# Nanobody recognition of a Eubacterium acylphosphatase

The target is an acylphosphatase from Eubacterium, possibly a single domain of the full protein. Its binding site is mostly helical, bordered by strands and a loop, and mixes charged side chains with exposed hydrophobic ones.

Target sequence: MKLVRKHIIFKGRVQGVGFRYFCYTEANKMNLTGYVRNLYDGNVEMEVQGDYRDVEMYIFRIKQGDYFIRVDEAEVTDMKVKEESCFQIK

Starting design, a 116-residue nanobody (VHH): QLQLVESGGGLVQAGGSMRLSCAASGSIRDYVMGWHRQAPGKQRELVAAISDRYTGYDDSVKGRFTISRDNTKNTVYLQMNSLKVEDTAVYYCARGSESSFSWAYWGQGTQVTVSS

Here is the predicted structure of the unmutated complex.
């Protein structure tokens, strides 16, 4: 198991469409930790942490979106892991 | 140094089925594997991905395509059913990288052409 933490900026139709809750529920299904929050510019910021394979699958799933959620871009950068036990909507 | 070789592509009528294979020259067990496709004039898009615990599909193929793998043969498969003309593309196999959220190795691709 190799623990990683990613900082992500999501761009697209990602506010007002249930995106943060979608991120939260998918993260809990995969036992990932972190947070997701809306930004004033219409983008969404996330930090997500877990096993690197699960985080890769998670980002794939989130970028797929659904009928109402459209992710046009995901700007992903590495960061240091943190001691953390949950995924929060902020 | 890792090589990925796709096979199984060709010409098929709409509504038909086709199975793609991707043979890896090394282990795939601990990696995310993915099938991508690129239609003429379009960007390459991820179609399906598989890890040891999860699979994921693009909405355009969900219910029609199934990704699977055989870790003992280091081979990934894409079963494609109910094919549509819109599925016409070069299909590429890729292996994910550790921790960097990128596809580290790519195959050369196999052409799938769906005729009406």
């Amino acid at each position: 198991m190799k623990l990683v933490r990613k900082h992500i900026i999501f761009k697209g139709r990602v506010q007002g469409v249930g995106f943060r809750y979608f991120c939260y529920t998918e993260a809990n299904k995969m036992n990932l930790t972190g947070y997701v929050r809306n930004l004033y510019d219409g983008n969404v910021e996330m930090e997500v942490q877990g096993d690197y394979r699960d985080v890769e699958m998670y980002i794939f799933r989130i970028k797929q979106g659904d009928y109402f959620i459209r992710v046009d871009e995901a700007e992903v950068t590495d960061m240091k892991v943190k001691e953390e036990s949950c995924f929060q909507i902020k | 140094q890792l090589q990925l070789v796709e096979s199984g592509g060709g010409l098929v009528q709409a509504g038909g089925s086709m199975r793609l294979s991707c043979a890896a020259s090394g282990s795939i067990r601990d990696y995310v594997m993915g099938w991508h496709r690129q239609a003429p004039g379009k960007q390459r898009e991820l179609v399906a991905a598989i890890s040891d615990r999860y699979t994921g599909y693009d909405d355009s193929v969900k219910g029609r395509f199934t990704i699977s793998r055989d870790n003992t043969k280091n081979t990934v498969y894409l079963q494609m059913n109910s094919l549509k003309v819109e599925d016409t593309a070069v299909y590429y196999c890729a292996r994910g990288s550790e921790s960097s959220f990128s596809w580290a190795y790519w195959g050369q691709g196999t052409q799938v052409t769906v005729s009406s």

Residues are numbered sequentially along each chain, without an antibody numbering scheme. All structures and outcomes here are computed predictions, and real binding may differ.

In the starting model, the binder's CDR1 meets target Tyr52, Arg53, Glu56 and Met57. CDR2 covers target Met30, Arg53, Asp54 and Met57, while CDR3 reaches target Tyr52, Glu56, Ile59 and Val76. Each mutant is made from, and compared with, the best design so far, called the baseline.

## 1. T55L and S97Y

Together, T55L in CDR2 and S97Y in CDR3 are predicted to destabilize the complex greatly. Binder Thr55 only grazes target Met57, as binder Ser97 does target Glu56. Both replacements add bulk, but the mutant cannot be placed reliably, and the pair does not show which edit is responsible.

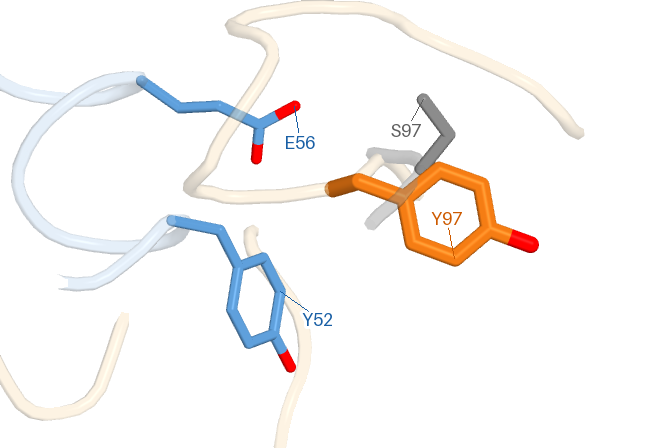
S97Y is overlaid on the earlier pose, with the old side chain gray, the new one orange, and target Tyr52 and Glu56 blue. In every panel, a dashed line is a polar contact in that particular model; only those that persist from model to model count as bonds in the text.

## 2. S97Y

S97Y alone comes out far behind in the prediction. Replacing the small serine beside target Glu56 is enough to leave the binding mode uncertain, perhaps because there is no room for a ring.

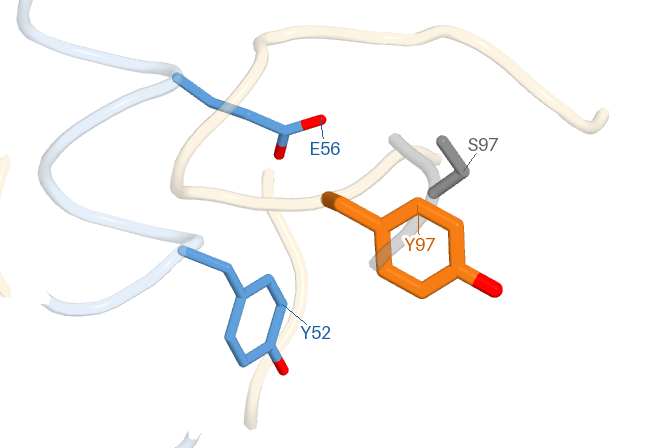
S97Y is overlaid on the earlier pose beside target Tyr52 and Glu56.

## 3. G56R and Y57V

The CDR2 edits G56R and Y57V put the mutant behind in the prediction. Binder Gly56 and Tyr57 make only glancing contact with target Met57 and Gln64, respectively. No dependable pose emerges for the mutant, so contacts cannot explain the loss.

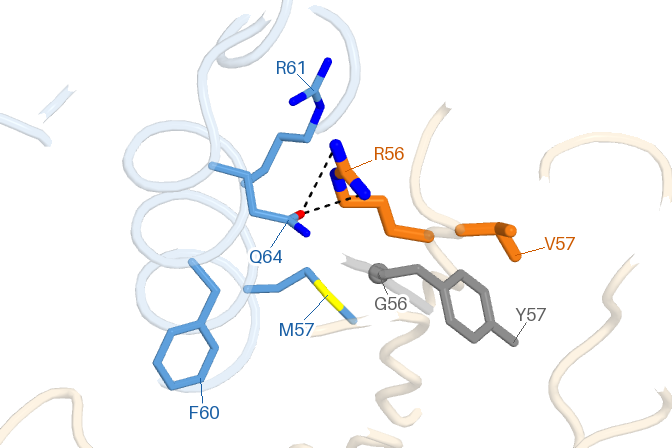
G56R and Y57V are shown with target Met57, Phe60, Arg61 and Gln64.

## 4. D30H

D30H in CDR1 is predicted to destabilize the complex severely. Binder Asp30 forms a salt bridge with target Arg53 and a backbone hydrogen bond to target Tyr52. Histidine lacks the negative charge that complements arginine, which may be why the mutant finds no convincing placement.

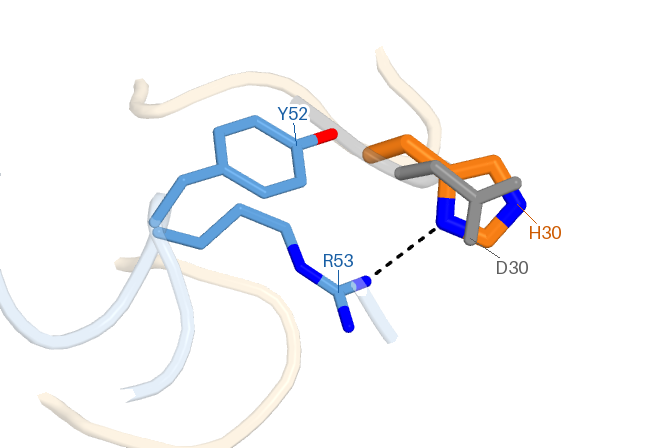
D30H appears beside target Tyr52 and Arg53.

## 5. S97H

With S97H, the design falls far behind in the prediction. The serine's faint contact with target Glu56 gives way to an uncertain pose. Histidine and tyrosine fare alike, suggesting that a rigid ring fits this part of CDR3 poorly.

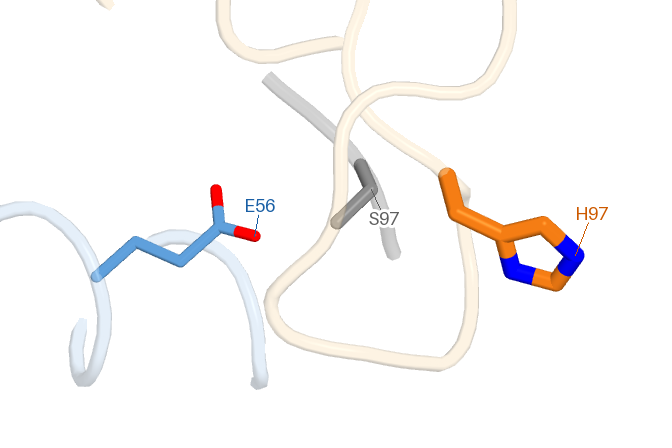
S97H is shown with target Glu56.

## 6. V32I and D58T

V32I in CDR1 and D58T in CDR2 are predicted to stabilize the complex greatly, and this mutant becomes the baseline. Binder Ile32 keeps valine's contacts with target Glu56 and Met57 and, being a carbon larger, also reaches target Arg53. Where binder Asp58 only brushes target Gln64, Thr58 rests against both Gln64 and Phe60.

An uncharged side chain with a methyl group plausibly suits an aromatic neighbor better than a carboxylate does. Both edits extend the packing, but their contributions cannot be separated.

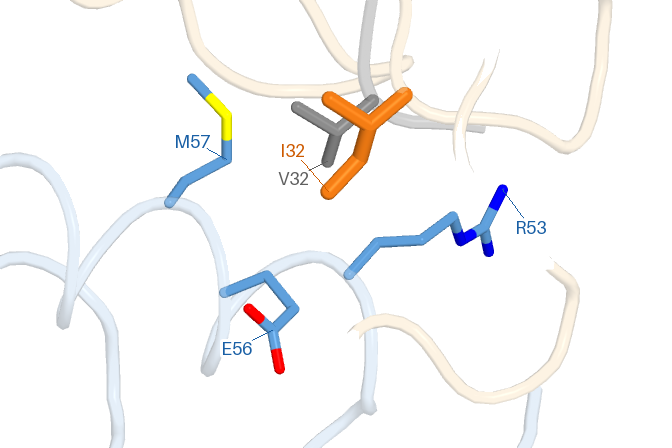
V32I is shown among target Arg53, Glu56 and Met57.

## 7. D30G and Y54G

Combining D30G in CDR1 with Y54G in CDR2 leaves the mutant far behind in the prediction. In this baseline, binder Asp30 makes a backbone hydrogen bond to target Tyr52, and binder Tyr54 lies across target Met30, Asp54 and Met57. The mutant has no reliable pose, perhaps because the glycines remove contact surface and loosen both loops.

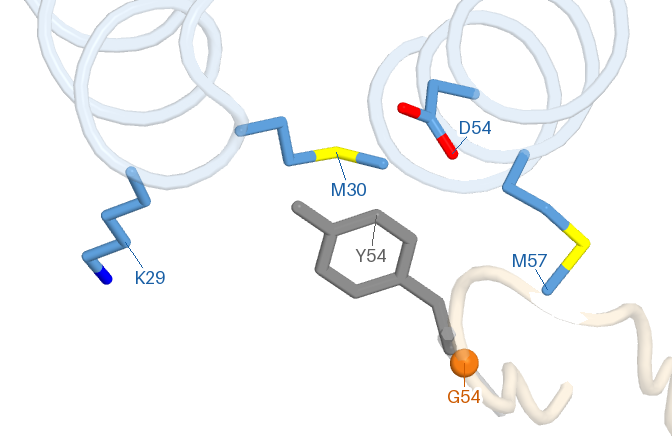
Y54G is overlaid on the earlier pose with target Lys29, Met30, Asp54 and Met57.

## 8. F101H

F101H in CDR3 comes out far ahead in the prediction and is carried forward. In the baseline, binder Phe101 leans only on target Glu56. His101 hydrogen-bonds to that glutamate and nestles against it and target Ile59 and Val76. Nearby, binder Glu98 gains a backbone hydrogen bond to target Lys2 and contact with target Tyr52.

Histidine probably suits this mixed patch because it offers both a flat ring for the aliphatic residues and a polar partner for the acid.

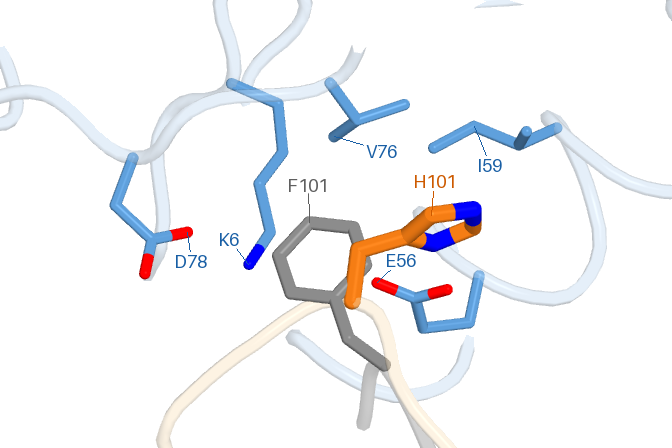
F101H is shown with target Lys6, Glu56, Ile59, Val76 and Asp78.

## 9. R29A and I32W

The CDR1 pair R29A and I32W is predicted to destabilize the complex sharply. Binder Arg29 only skims target Arg53, whereas binder Ile32 fits against target Arg53, Glu56 and Met57. Tryptophan may overfill that space, although the pose is uncertain and neither edit is isolated.

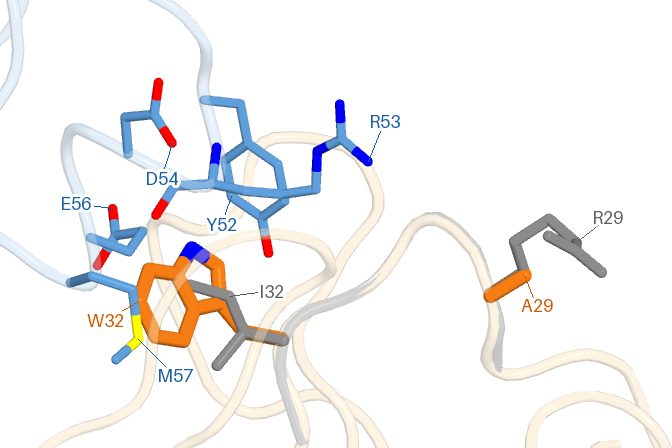
I32W and R29A are overlaid on the earlier pose near target Tyr52, Arg53, Asp54, Glu56 and Met57.

## 10. G96R

G96R in CDR3 comes out behind in the prediction. Binder Gly96 has no consistent partner, while Arg96 forms a salt bridge with target Glu56. Other polar contacts appear too, but binder His101 loses its packing against that glutamate, binder Thr58 leaves target Phe60, and binder Glu98 loses its backbone hydrogen bond to target Lys2. The new charge pair seems to cost more in surrounding fit than it returns.

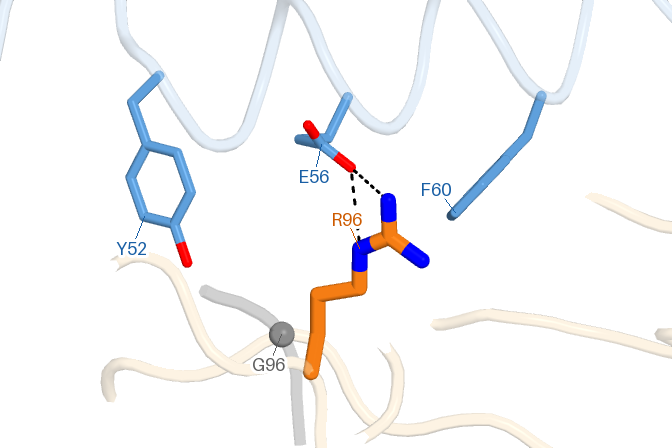
G96R appears with target Tyr52, Glu56 and Phe60.

## 11. R29E and R53G

R29E in CDR1 and R53G in CDR2 are predicted to destabilize the complex greatly. Binder position 29 stays in marginal contact with target Arg53, but glycine removes the salt bridge from binder Arg53 to target Asp54. Binder Asp30 and Asp52 also lose their bridges to target Arg53, and binder Ser51 parts from target Met57. Disruption of this charged network is a likely cause, though either edit could contribute.

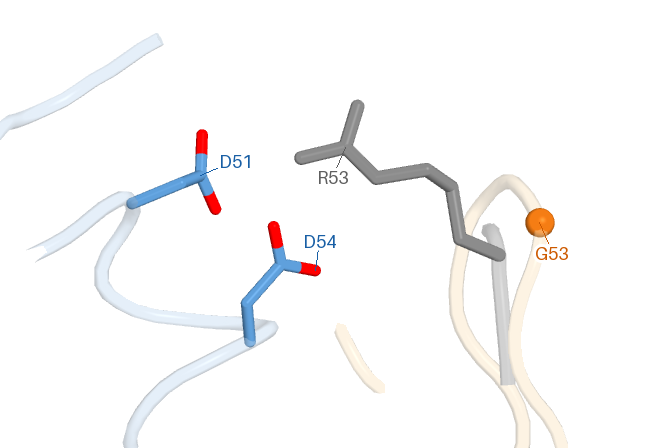
R53G is shown with target Asp51 and Asp54.

## 12. S97N

S97N in CDR3 is predicted to stabilize the complex and joins the baseline. Serine and asparagine both merely graze target Tyr52 here, but neighboring binder Glu98 gains packing against target Lys2. The benefit may be indirect, with a compact polar side chain adjusting the loop without the bulk of a ring.

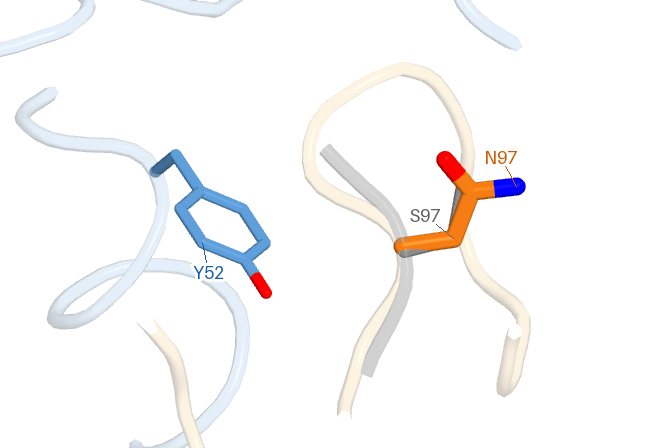
S97N appears beside target Tyr52.

## 13. S100N

The CDR3 edit S100N falls behind in the prediction. Either side chain lightly touches target Lys6, Glu56 and Asp78. Binder Glu98 loses its backbone hydrogen bond to target Lys2, while binder Asp30 gains one to target Tyr52, an exchange that does not clearly explain the result.

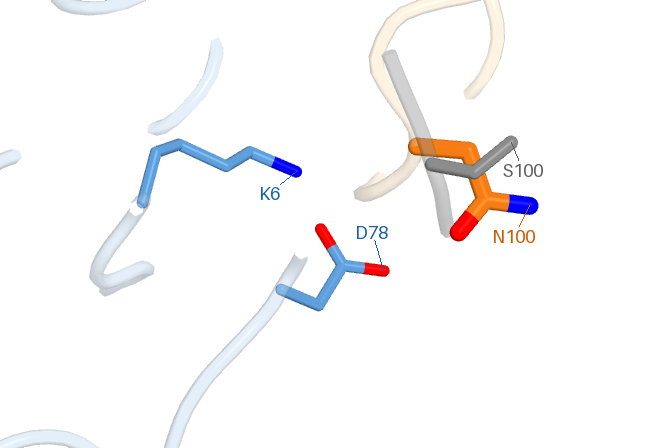
S100N is shown with target Lys6 and Asp78.

## 14. D30G

On its own, D30G is predicted to destabilize the complex severely. Binder Gly30 makes a backbone hydrogen bond to target Tyr52 but cannot replace aspartate's salt bridge to target Arg53. Binder Glu98 also loses its hold on target Lys2. Taken with D30H, this suggests that the negative charge matters.

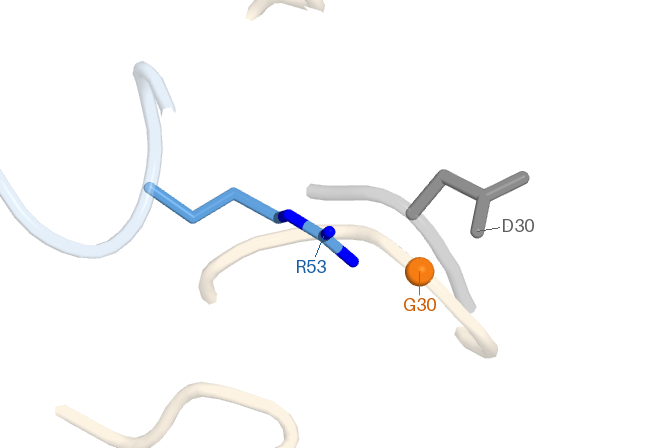
D30G appears beside target Arg53.

## 15. G56Y

G56Y in CDR2 lands far behind in the prediction. Binder Gly56 sits just within reach of target Met57 and Phe60, whereas Tyr56 presses against target Arg61 and Gln64, and the pose shifts. Some new contacts form, but binder Ala49 loses target Met57 and Phe60, and binder Leu46 moves from Phe60 to Gln64. Glycine probably allows a close approach that a large side chain obstructs.

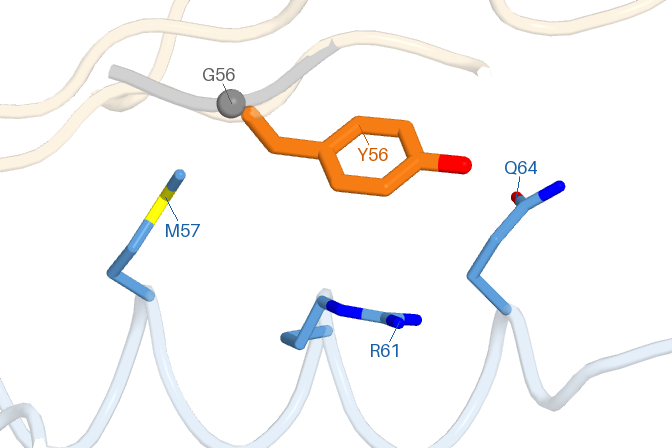
G56Y is shown with target Met57, Arg61 and Gln64, with the old binder overlaid on the new pose.

## 16. S99K and H101F

The CDR3 edits S99K and H101F are predicted to destabilize the complex greatly. Binder position 99 trades faint contacts with target Lys2 and Asp78 for one with target Lys6. Binder Phe101 still touches target Glu56 and makes a backbone hydrogen bond to it, but lacks histidine's packing against target Ile59 and Val76. The loss is consistent with reversing F101H, although placing lysine near lysine may add to it.

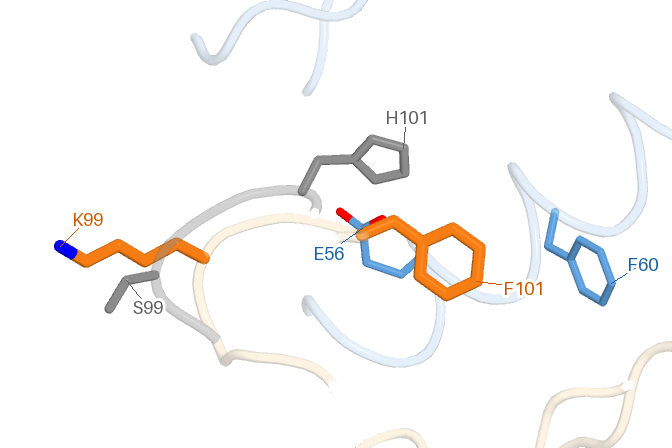
H101F and S99K are shown with target Glu56 and Phe60, with the old binder overlaid on the new pose.

## 17. E98A

With E98A in CDR3, the mutant comes out behind in the prediction. Alanine still contacts target Lys2 and Tyr52, but the backbone hydrogen bond to Lys2 disappears. Backbone bonds form elsewhere, while binder Asp30, Ser51 and Thr58 lose contacts with target Arg53, Met57 and Gln64, respectively. An acidic side chain near the lysine may help keep the wider interface aligned.

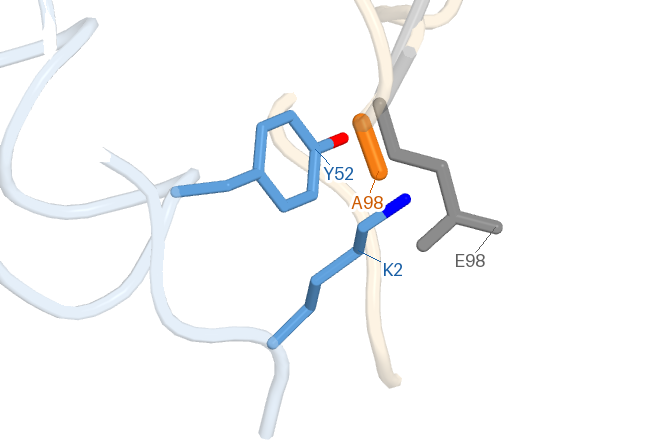
E98A is shown with target Lys2 and Tyr52.

## 18. S51W

S51W in CDR2 is predicted to destabilize the complex sharply. Binder Ser51 rests on target Met57, and tryptophan adds packing against target Arg53 and a hydrogen bond to target Asp54. However, binder Asp30 and Asp52 lose their salt bridges to target Arg53, and binder Ile32 loses target Met57. The large ring appears to gain its contacts at its neighbors' expense.

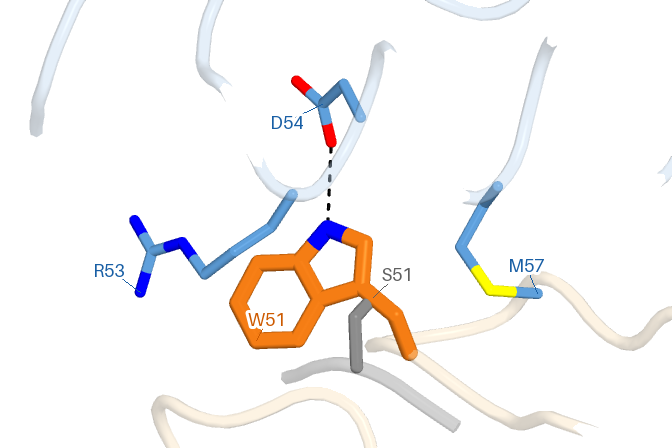
S51W appears among target Arg53, Asp54 and Met57.

## The final design

The best design is mutant 12, which carries V32I, D58T, S97N and F101H. It comes out far ahead of the starting design in the prediction, with a confidently modelled interface.

Final sequence: QLQLVESGGGLVQAGGSMRLSCAASGSIRDYIMGWHRQAPGKQRELVAAISDRYTGYTDSVKGRFTISRDNTKNTVYLQMNSLKVEDTAVYYCARGNESSHSWAYWGQGTQVTVSS

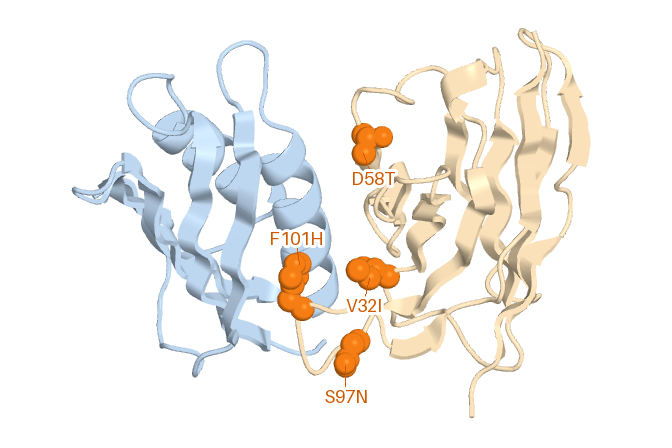
The final complex shows the target in pale blue, the binder in pale orange, and side chains that differ from the start as orange spheres.

## What this target wants from a binder

The predictions favor complementary charges beside closely fitted packing. Acidic binder Asp30 and Asp52 pair with target Arg53, and basic binder Arg53 pairs with target Asp54. Around target Met57, the binder places aliphatic Ile32, small Ala49 and Ser51, and aromatic Tyr54. Target Phe60 meets uncharged binder Ala49, Thr58 and framework Leu46.

In CDR3, the predictions favor histidine at 101 to serve both target Glu56 and the hydrophobic Ile59 and Val76, glutamate at 98 beside target Lys2, asparagine at 97 and serine at 100.

They disfavor rings at binder position 97, large side chains at 51, 56, 96 and possibly 32, and removal of the charges facing target Arg53 and Asp54. On this surface, an added contact is not expected to strengthen binding if it displaces the salt bridges and packing around it.